# Editing a nanobody against a bacterial cytochrome c domain-containing protein

Target, a bacterial cytochrome c domain-containing protein: MKQLFAMLTAGTFFYALVWSLSAPTASVQAAAGNAANGKKLYAAQCTVCHGVLGKGDGPAGKSLKPPARDLSSGVFKYGSSDAALAKLIKTGKSPMPGFANLSDQQLKDLVAYIRTLKKK

Starting nanobody (numbered sequentially): EVQLQASGGGLVQAGGSLRLSCAASRSISGFSYMGWYRQAPGKQRELVASIFINGGTYYPDSVKGRFAISRDNAENTVYLQMNSLKPEDTAVYYCNTYSEDLGDFWGQGTQVTVSS

This is the structural model for those sequences.
Amino acid sequence: MKQLFAMLTAGTFFYALVWSLSAPTASVQAAAGNAANGKKLYAAQCTVCHGVLGKGDGPAGKSLKPPARDLSSGVFKYGSSDAALAKLIKTGKSPMPGFANLSDQQLKDLVAYIRTLKKK
Amino acid sequence: EVQLQASGGGLVQAGGSLRLSCAASRSISGFSYMGWYRQAPGKQRELVASIFINGGTYYPDSVKGRFAISRDNAENTVYLQMNSLKPEDTAVYYCNTYSEDLGDFWGQGTQVTVSS
């Protein structure tokens, strides 16, 4: 047990880098969505309305009233936080159906992918 | 590759009801979207009902409360129940499906005529 404390005193420069990398990175990874998994979910369930590139131009999306949102604009009417987007996807807002069957992690993954659709 | 056959149209008096059927040539259980559209002479095609893979539905205000879309995966068929029909509902009605793997498909139209 005391040998673990002796390692912490050798080389103060590496000690500071290890702490900053460990604590915040682990916390962010625990909360972060996986955009690759989000892409698969999006392709299966969202493309029909929002389109392959998220422009709201899917074959059914233009016919909705209101039309499917252009996700590539980066403008979100009902809140732009990850939590607000996840809630909107889960509960829906007519004409968009709710996806209550998706887990919290799947919703995070979808939101992460949706962020990648923003135009430069 | 998906064939859709719409049927059940016809002539009906105002206030009457019709049920349209859209039979698919293959399983519909994996389709993310199925919908009914209508087009009156000189008008653009407009959506009147949608059903999504998760069972959610959408109706524009012009038909909400009067029309009901449903699907029967065992029969590979989507239905449109149309109640309290008005002369303004007169149009050719088209069914449509979408699947990520197969794309977008349309049926032939069925005529609905509502007399006053």

Nothing here was measured: all structures and effects on binding are model predictions.

## 1. Glu100His

Versus the starting nanobody, the Glu100His variant is probably the stronger binder. The starting design cannot be placed reliably on the target, whereas the variant docks with His100, in CDR3, against target Ala43. A largely neutral ring may suit this small nonpolar helix residue better than a carboxylate does. The variant becomes the parent sequence.

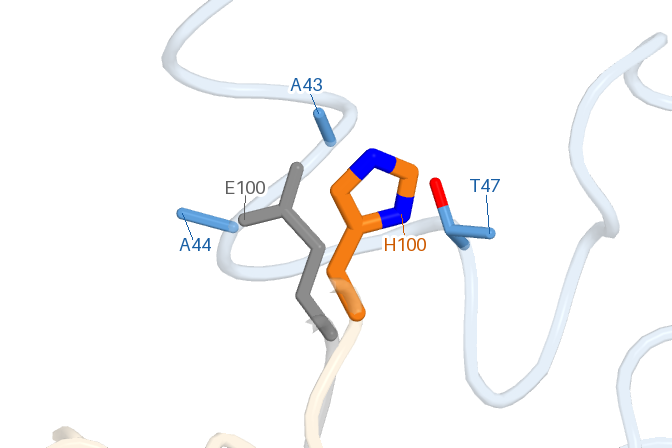
Glu100His near target Ala43, Ala44 and Thr47, with the old side chain gray, the new one orange and target residues blue. Here and below, any dashes link polar atoms that lie close in one sampled model; the text follows the consensus of the predictions, so the two can differ.

## 2. Tyr58His

Predicted affinity class for Tyr58His: compromised. Tyr58, in CDR2, lies against target Leu64 and Pro95, and with histidine the binding mode becomes uncertain. The smaller, more polar ring may cover these nonpolar loop residues poorly. Tyr58 stays.

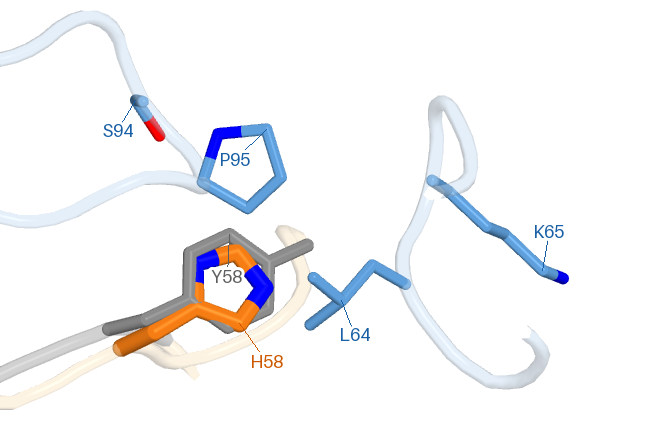
Tyr58His with target Leu64, Lys65, Ser94 and Pro95.

## 3. Ser32His

Ser32His is expected to have essentially no effect on binding. Ser32, in CDR1, only grazes target Ala44 and Val48, while histidine rests against Ala44. That firmer contact apparently adds little, and the parent sequence is kept.

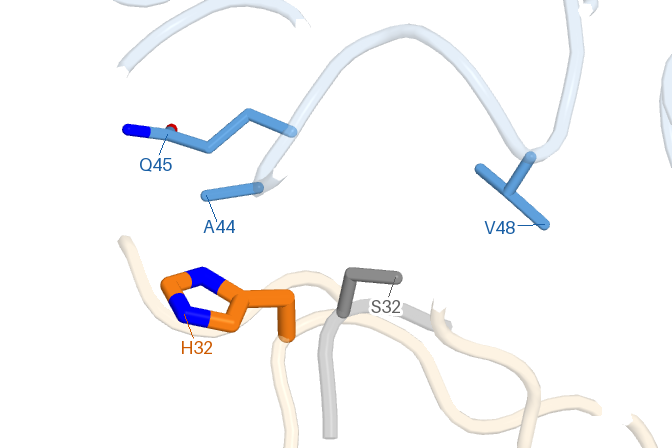
Ser32His beside target Ala44, Gln45 and Val48.

## 4. Tyr98Asn

Versus the parent sequence, Tyr98Asn is probably the weaker binder. The CDR3 tyrosine covers target Val48 and Pro59, and with asparagine no dependable pose emerges. A short polar amide is likely a poor substitute for a broad ring on this hydrophobic surface.

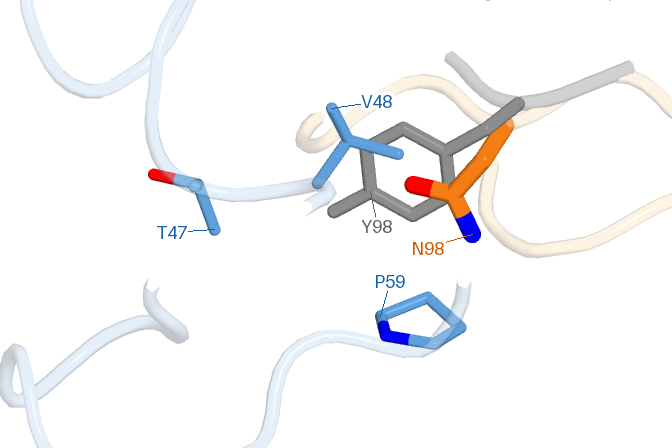
Tyr98Asn with target Thr47, Val48 and Pro59.

## 5. Tyr98Ala

Computed affinity class for Tyr98Ala: compromised. Again the model cannot settle on how the nanobody docks. Alanine is nonpolar yet also fares worse, which suggests that target Val48 and Pro59 need a side chain with reach and surface area. Tyr98 is retained.

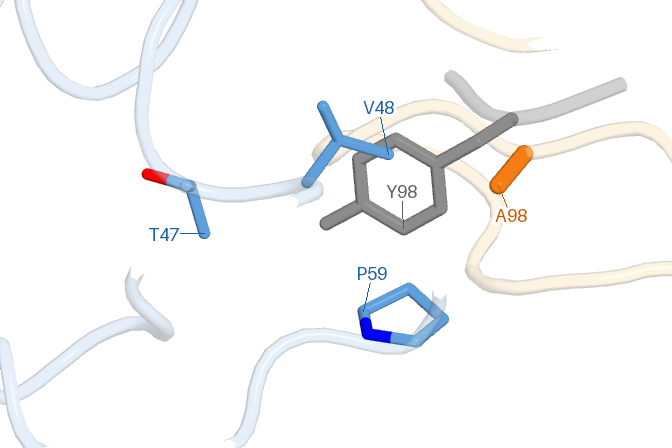
Tyr98Ala near target Thr47, Val48 and Pro59.

## 6. Phe52Leu/Asn54Thr/Tyr58Val

Phe52Leu/Asn54Thr/Tyr58Val is predicted to weaken binding. In the parent's CDR2, Phe52 meets target Pro97, Asn54 hydrogen-bonds to the Gly98 backbone and touches Phe99, and Tyr58 covers Leu64 and Pro95. The variant, lacking both rings and the amide, has no reliable placement. The loss cannot be assigned to any single edit, and none is kept.

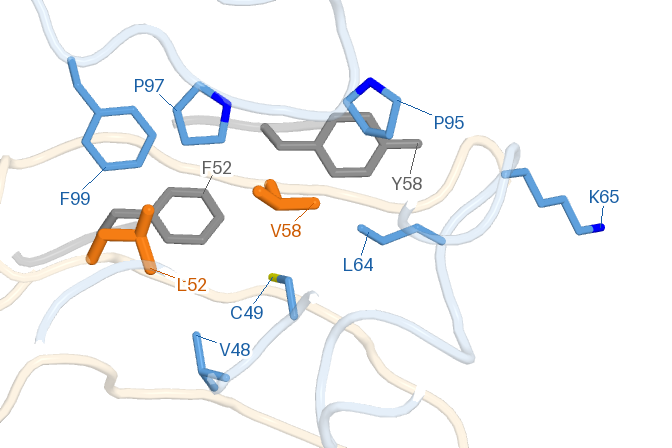
Tyr58Val and Phe52Leu with target Val48, Cys49, Leu64, Lys65, Pro95, Pro97 and Phe99.

## 7. Tyr33Trp

Compared with the parent sequence, Tyr33Trp is probably the stronger binder. Tyr33, in CDR1, contacts target Val48 and Ala60. Tryptophan keeps both and also reaches Cys49, so its larger ring plausibly fills this nonpolar site more fully. The nanobody's framework Tyr37 also gains a hydrogen bond to target Ser63. Trp33 is carried forward.

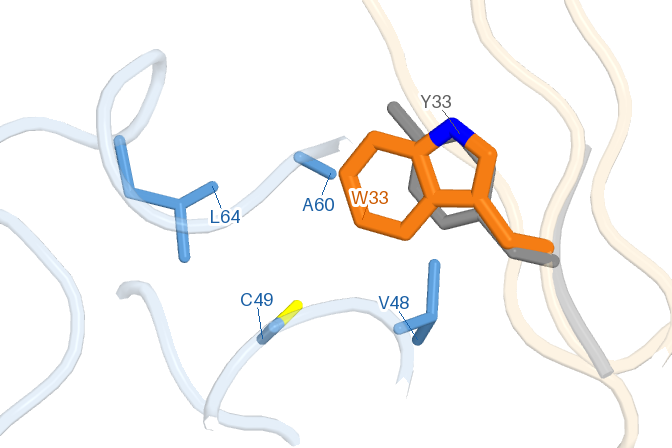
Tyr33Trp among target Val48, Cys49, Ala60 and Leu64.

## 8. Gly30Thr/Gly56Phe/Ser99His

Predicted affinity class for Gly30Thr/Gly56Phe/Ser99His: greatly improved. Gly56, in CDR2, merely brushes target Pro97, whereas phenylalanine lies along Ser94, Pro95, Met96 and Pro97. Nanobody positions 30 (CDR1) and 99 (CDR3) make no consistent contact before or after. Elsewhere, Tyr98 gains contact with target Thr47, while Trp33 loses target Cys49 and Tyr37 loses its hydrogen bond to target Ser63.

An aromatic ring against a proline-rich loop is an appealing explanation, but the edits arrive together, so Phe56 cannot take the credit alone. All three enter the parent sequence.

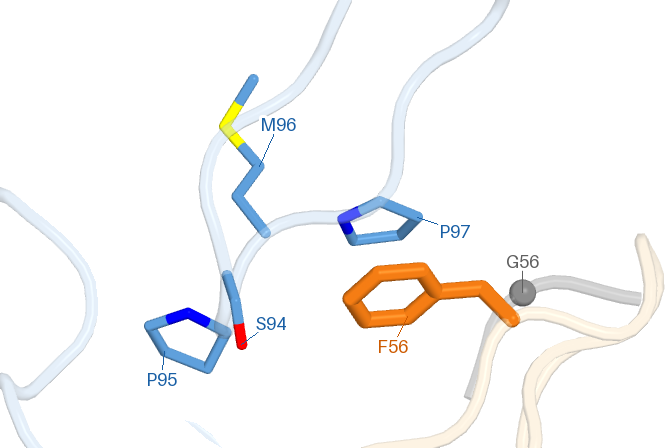
Gly56Phe along target Ser94, Pro95, Met96 and Pro97.

## 9. Tyr58Arg

Tyr58Arg is expected to weaken binding sharply. In the current parent, Tyr58 hydrogen-bonds to the backbone of target Lys65 as well as covering Leu64 and Pro95. With arginine, the pose is unresolved. A flexible, charged chain probably cannot replace a rigid ring that combines packing with a well-placed hydroxyl. Tyr58 stays.

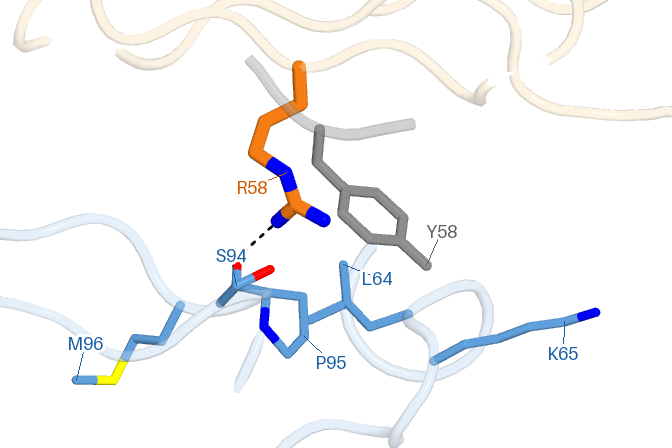
Tyr58Arg with target Leu64, Lys65, Ser94, Pro95 and Met96.

## 10. Ser32Gly/Phe56Gly/His100Val

Versus the parent sequence, Ser32Gly/Phe56Gly/His100Val is probably a far weaker binder. Gly56 gives up phenylalanine's packing along target Ser94 to Pro97, leaving only a faint touch on Pro97. His100 contacts target Ala43 and Ala44, but valine retains only Ala43. Gly32 still grazes target Ala44, though not Val48, and the nanobody's Asp104 loses target Pro59. Reduced packing is a likely cause, but the edits' shares cannot be separated. All are discarded.

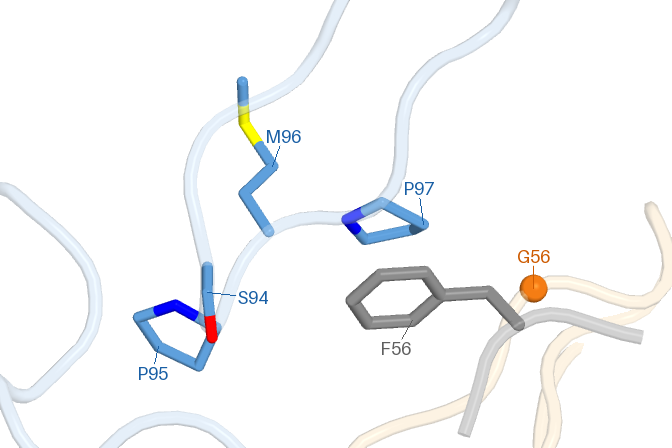
Phe56Gly beside target Ser94, Pro95, Met96 and Pro97.

## 11. His100Ile

Modelled affinity class for His100Ile: severely compromised. Isoleucine keeps target Ala43 but trades Ala44 for Thr47. Meanwhile, the nanobody's Tyr98 loses both its packing and a hydrogen bond with that threonine, and Phe56 loses target Ser94. The branched side chain may crowd Tyr98 out of place. His100 remains.

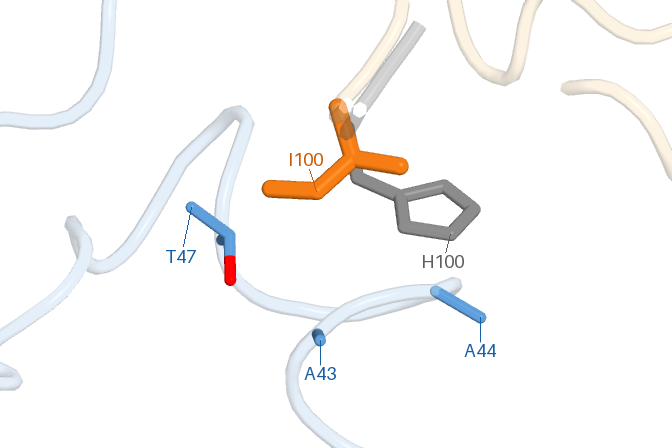
His100Ile near target Ala43, Ala44 and Thr47.

## 12. Tyr58Met

Tyr58Met is predicted to weaken binding greatly, and the variant has no trustworthy pose. Methionine is hydrophobic, but it has neither a flat face for target Leu64 and Pro95 nor a hydroxyl for the Lys65 backbone. Nonpolar character alone seems insufficient, and the parent sequence stands.

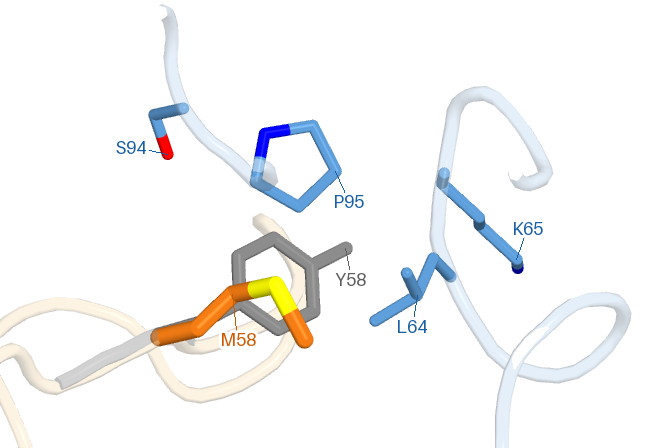
Tyr58Met, with the variant laid onto the earlier design's pose, beside target Leu64, Lys65, Ser94 and Pro95.

## 13. Ser32Asn

Relative to the parent sequence, Ser32Asn is probably the weaker binder. Asparagine replaces serine's glancing contacts with target Ala44 and Val48 by a hydrogen bond to the Ala44 backbone. The contacts do not explain the decline, but the result shows that a new hydrogen bond need not be a net gain. Ser32 is kept.

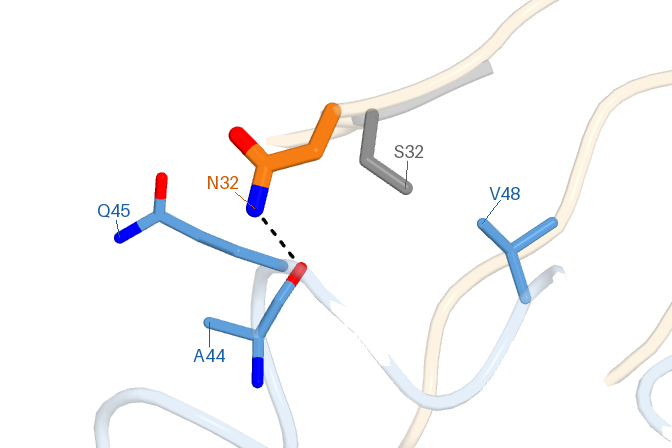
Ser32Asn with target Ala44, Gln45 and Val48.

## 14. Tyr58Gln

Expected affinity class for Tyr58Gln: severely compromised. Glutamine touches target Pro95 and hydrogen-bonds to its backbone, but tyrosine's contacts with Leu64 and Lys65 are gone. The nanobody's Phe56 also loses target Ser94, Pro95 and Met96, suggesting that Tyr58 helps seat the neighboring ring. The edit is dropped.

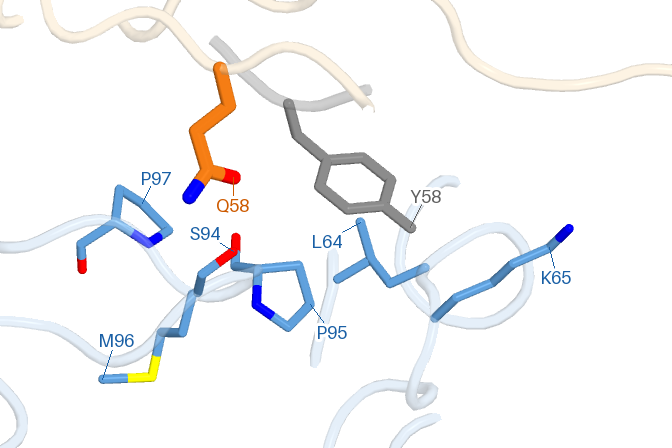
Tyr58Gln among target Leu64, Lys65, Ser94, Pro95, Met96 and Pro97.

## 15. Phe56Leu/Tyr98Ala/Asp104Glu

Phe56Leu/Tyr98Ala/Asp104Glu weakens predicted binding by a large margin. Leu56 contacts target Pro97 and Phe99, abandoning Ser94 through Met96. Ala98 keeps target Pro59 and touches Ala60, but loses Val48 and both the packing and hydrogen bond with Thr47. Glu104, in CDR3, preserves aspartate's contact with target Pro59 and adds a hydrogen bond to Ser63.

Tyr98Ala was unfavorable alone in an earlier parent, so it probably contributes, while the other edits' effects remain unclear. None is adopted.

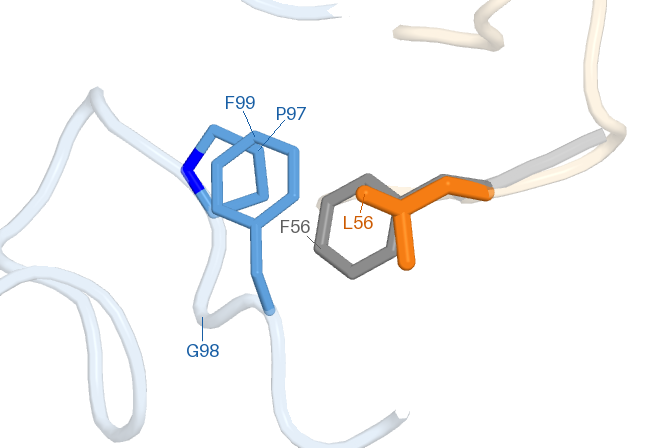
Phe56Leu, with the old binder laid onto the new pose, near target Pro97, Gly98 and Phe99.

## 16. His100Leu

Versus the parent sequence, His100Leu is probably a much weaker binder. Leucine holds target Ala43 but not Ala44, and the nanobody's Tyr98 again loses its packing and hydrogen bond with target Thr47. Since leucine disrupts this without touching Thr47, direct crowding looks less likely than a loss of CDR3 positioning that histidine's flat ring provides. His100 stays.

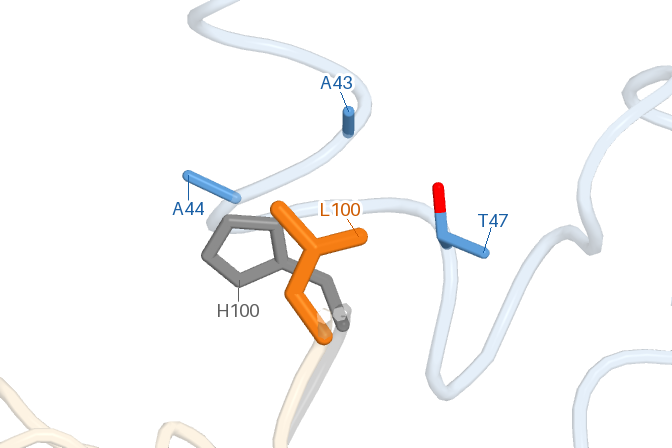
His100Leu beside target Ala43, Ala44 and Thr47.

## 17. Phe52Ser

Predicted affinity class for Phe52Ser: severely compromised. Phe52 sits against target Gln45, Pro97 and Phe99, linking a helix to a loop, whereas serine only skims Pro97. The nanobody's Trp33 regains target Cys49, but this apparently cannot offset the missing aromatic surface. Phe52 is retained.

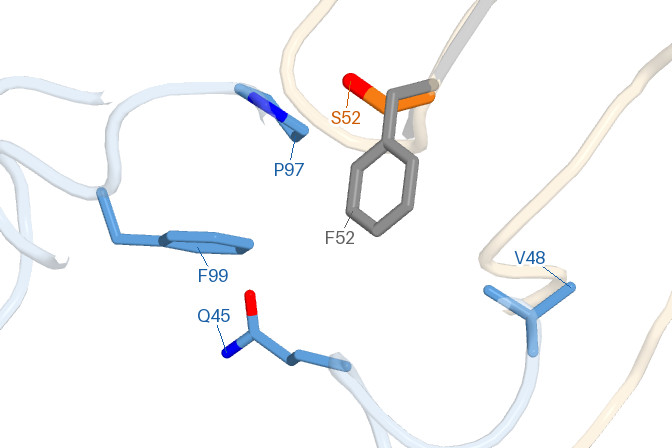
Phe52Ser with target Gln45, Val48, Pro97 and Phe99.

## What the target asks of a binder

The best design is variant 8, which carries Gly30Thr/Tyr33Trp/Gly56Phe/Ser99His/Glu100His. It is predicted to bind far better than the start, although its modelled interface is only moderately certain.

Final sequence: EVQLQASGGGLVQAGGSLRLSCAASRSISTFSWMGWYRQAPGKQRELVASIFINGFTYYPDSVKGRFAISRDNAENTVYLQMNSLKPEDTAVYYCNTYHHDLGDFWGQGTQVTVSS

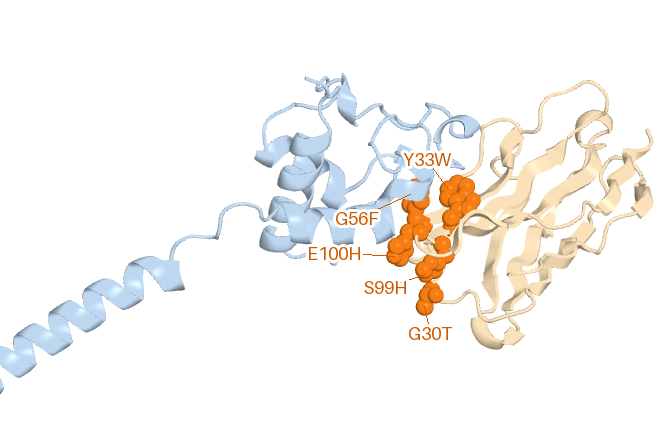
The whole final complex, with the target pale blue, the nanobody pale orange and the side chains that differ from the start as orange spheres.

The predictions favor aromatic side chains over the target's proline-bearing loops and neighboring helix. In CDR2, they favor Phe52 against target Gln45, Pro97 and Phe99, and Tyr58 for both covering Leu64 and Pro95 and bonding to the Lys65 backbone. Phe56 along target Ser94 to Pro97 and Asn54 bonding to the Gly98 backbone fit too, though neither is tested alone.

In CDR1, tryptophan is preferred to tyrosine at position 33, over target Val48 and Ala60. In CDR3, the predictions favor Tyr98 across target Thr47, Val48 and Pro59, and His100 against Ala43 and Ala44. The nanobody's Asp104 on target Pro59, and framework Tyr37 and Leu47 on target Ser63, complete the interface.

The model disfavors shrinking position 52 or 98, replacing Tyr58 even with histidine, and putting glutamate or a branched aliphatic residue at 100. Extra contact at position 32 brings no predicted benefit, and a new hydrogen bond is unlikely to repay the loss of a well-seated ring.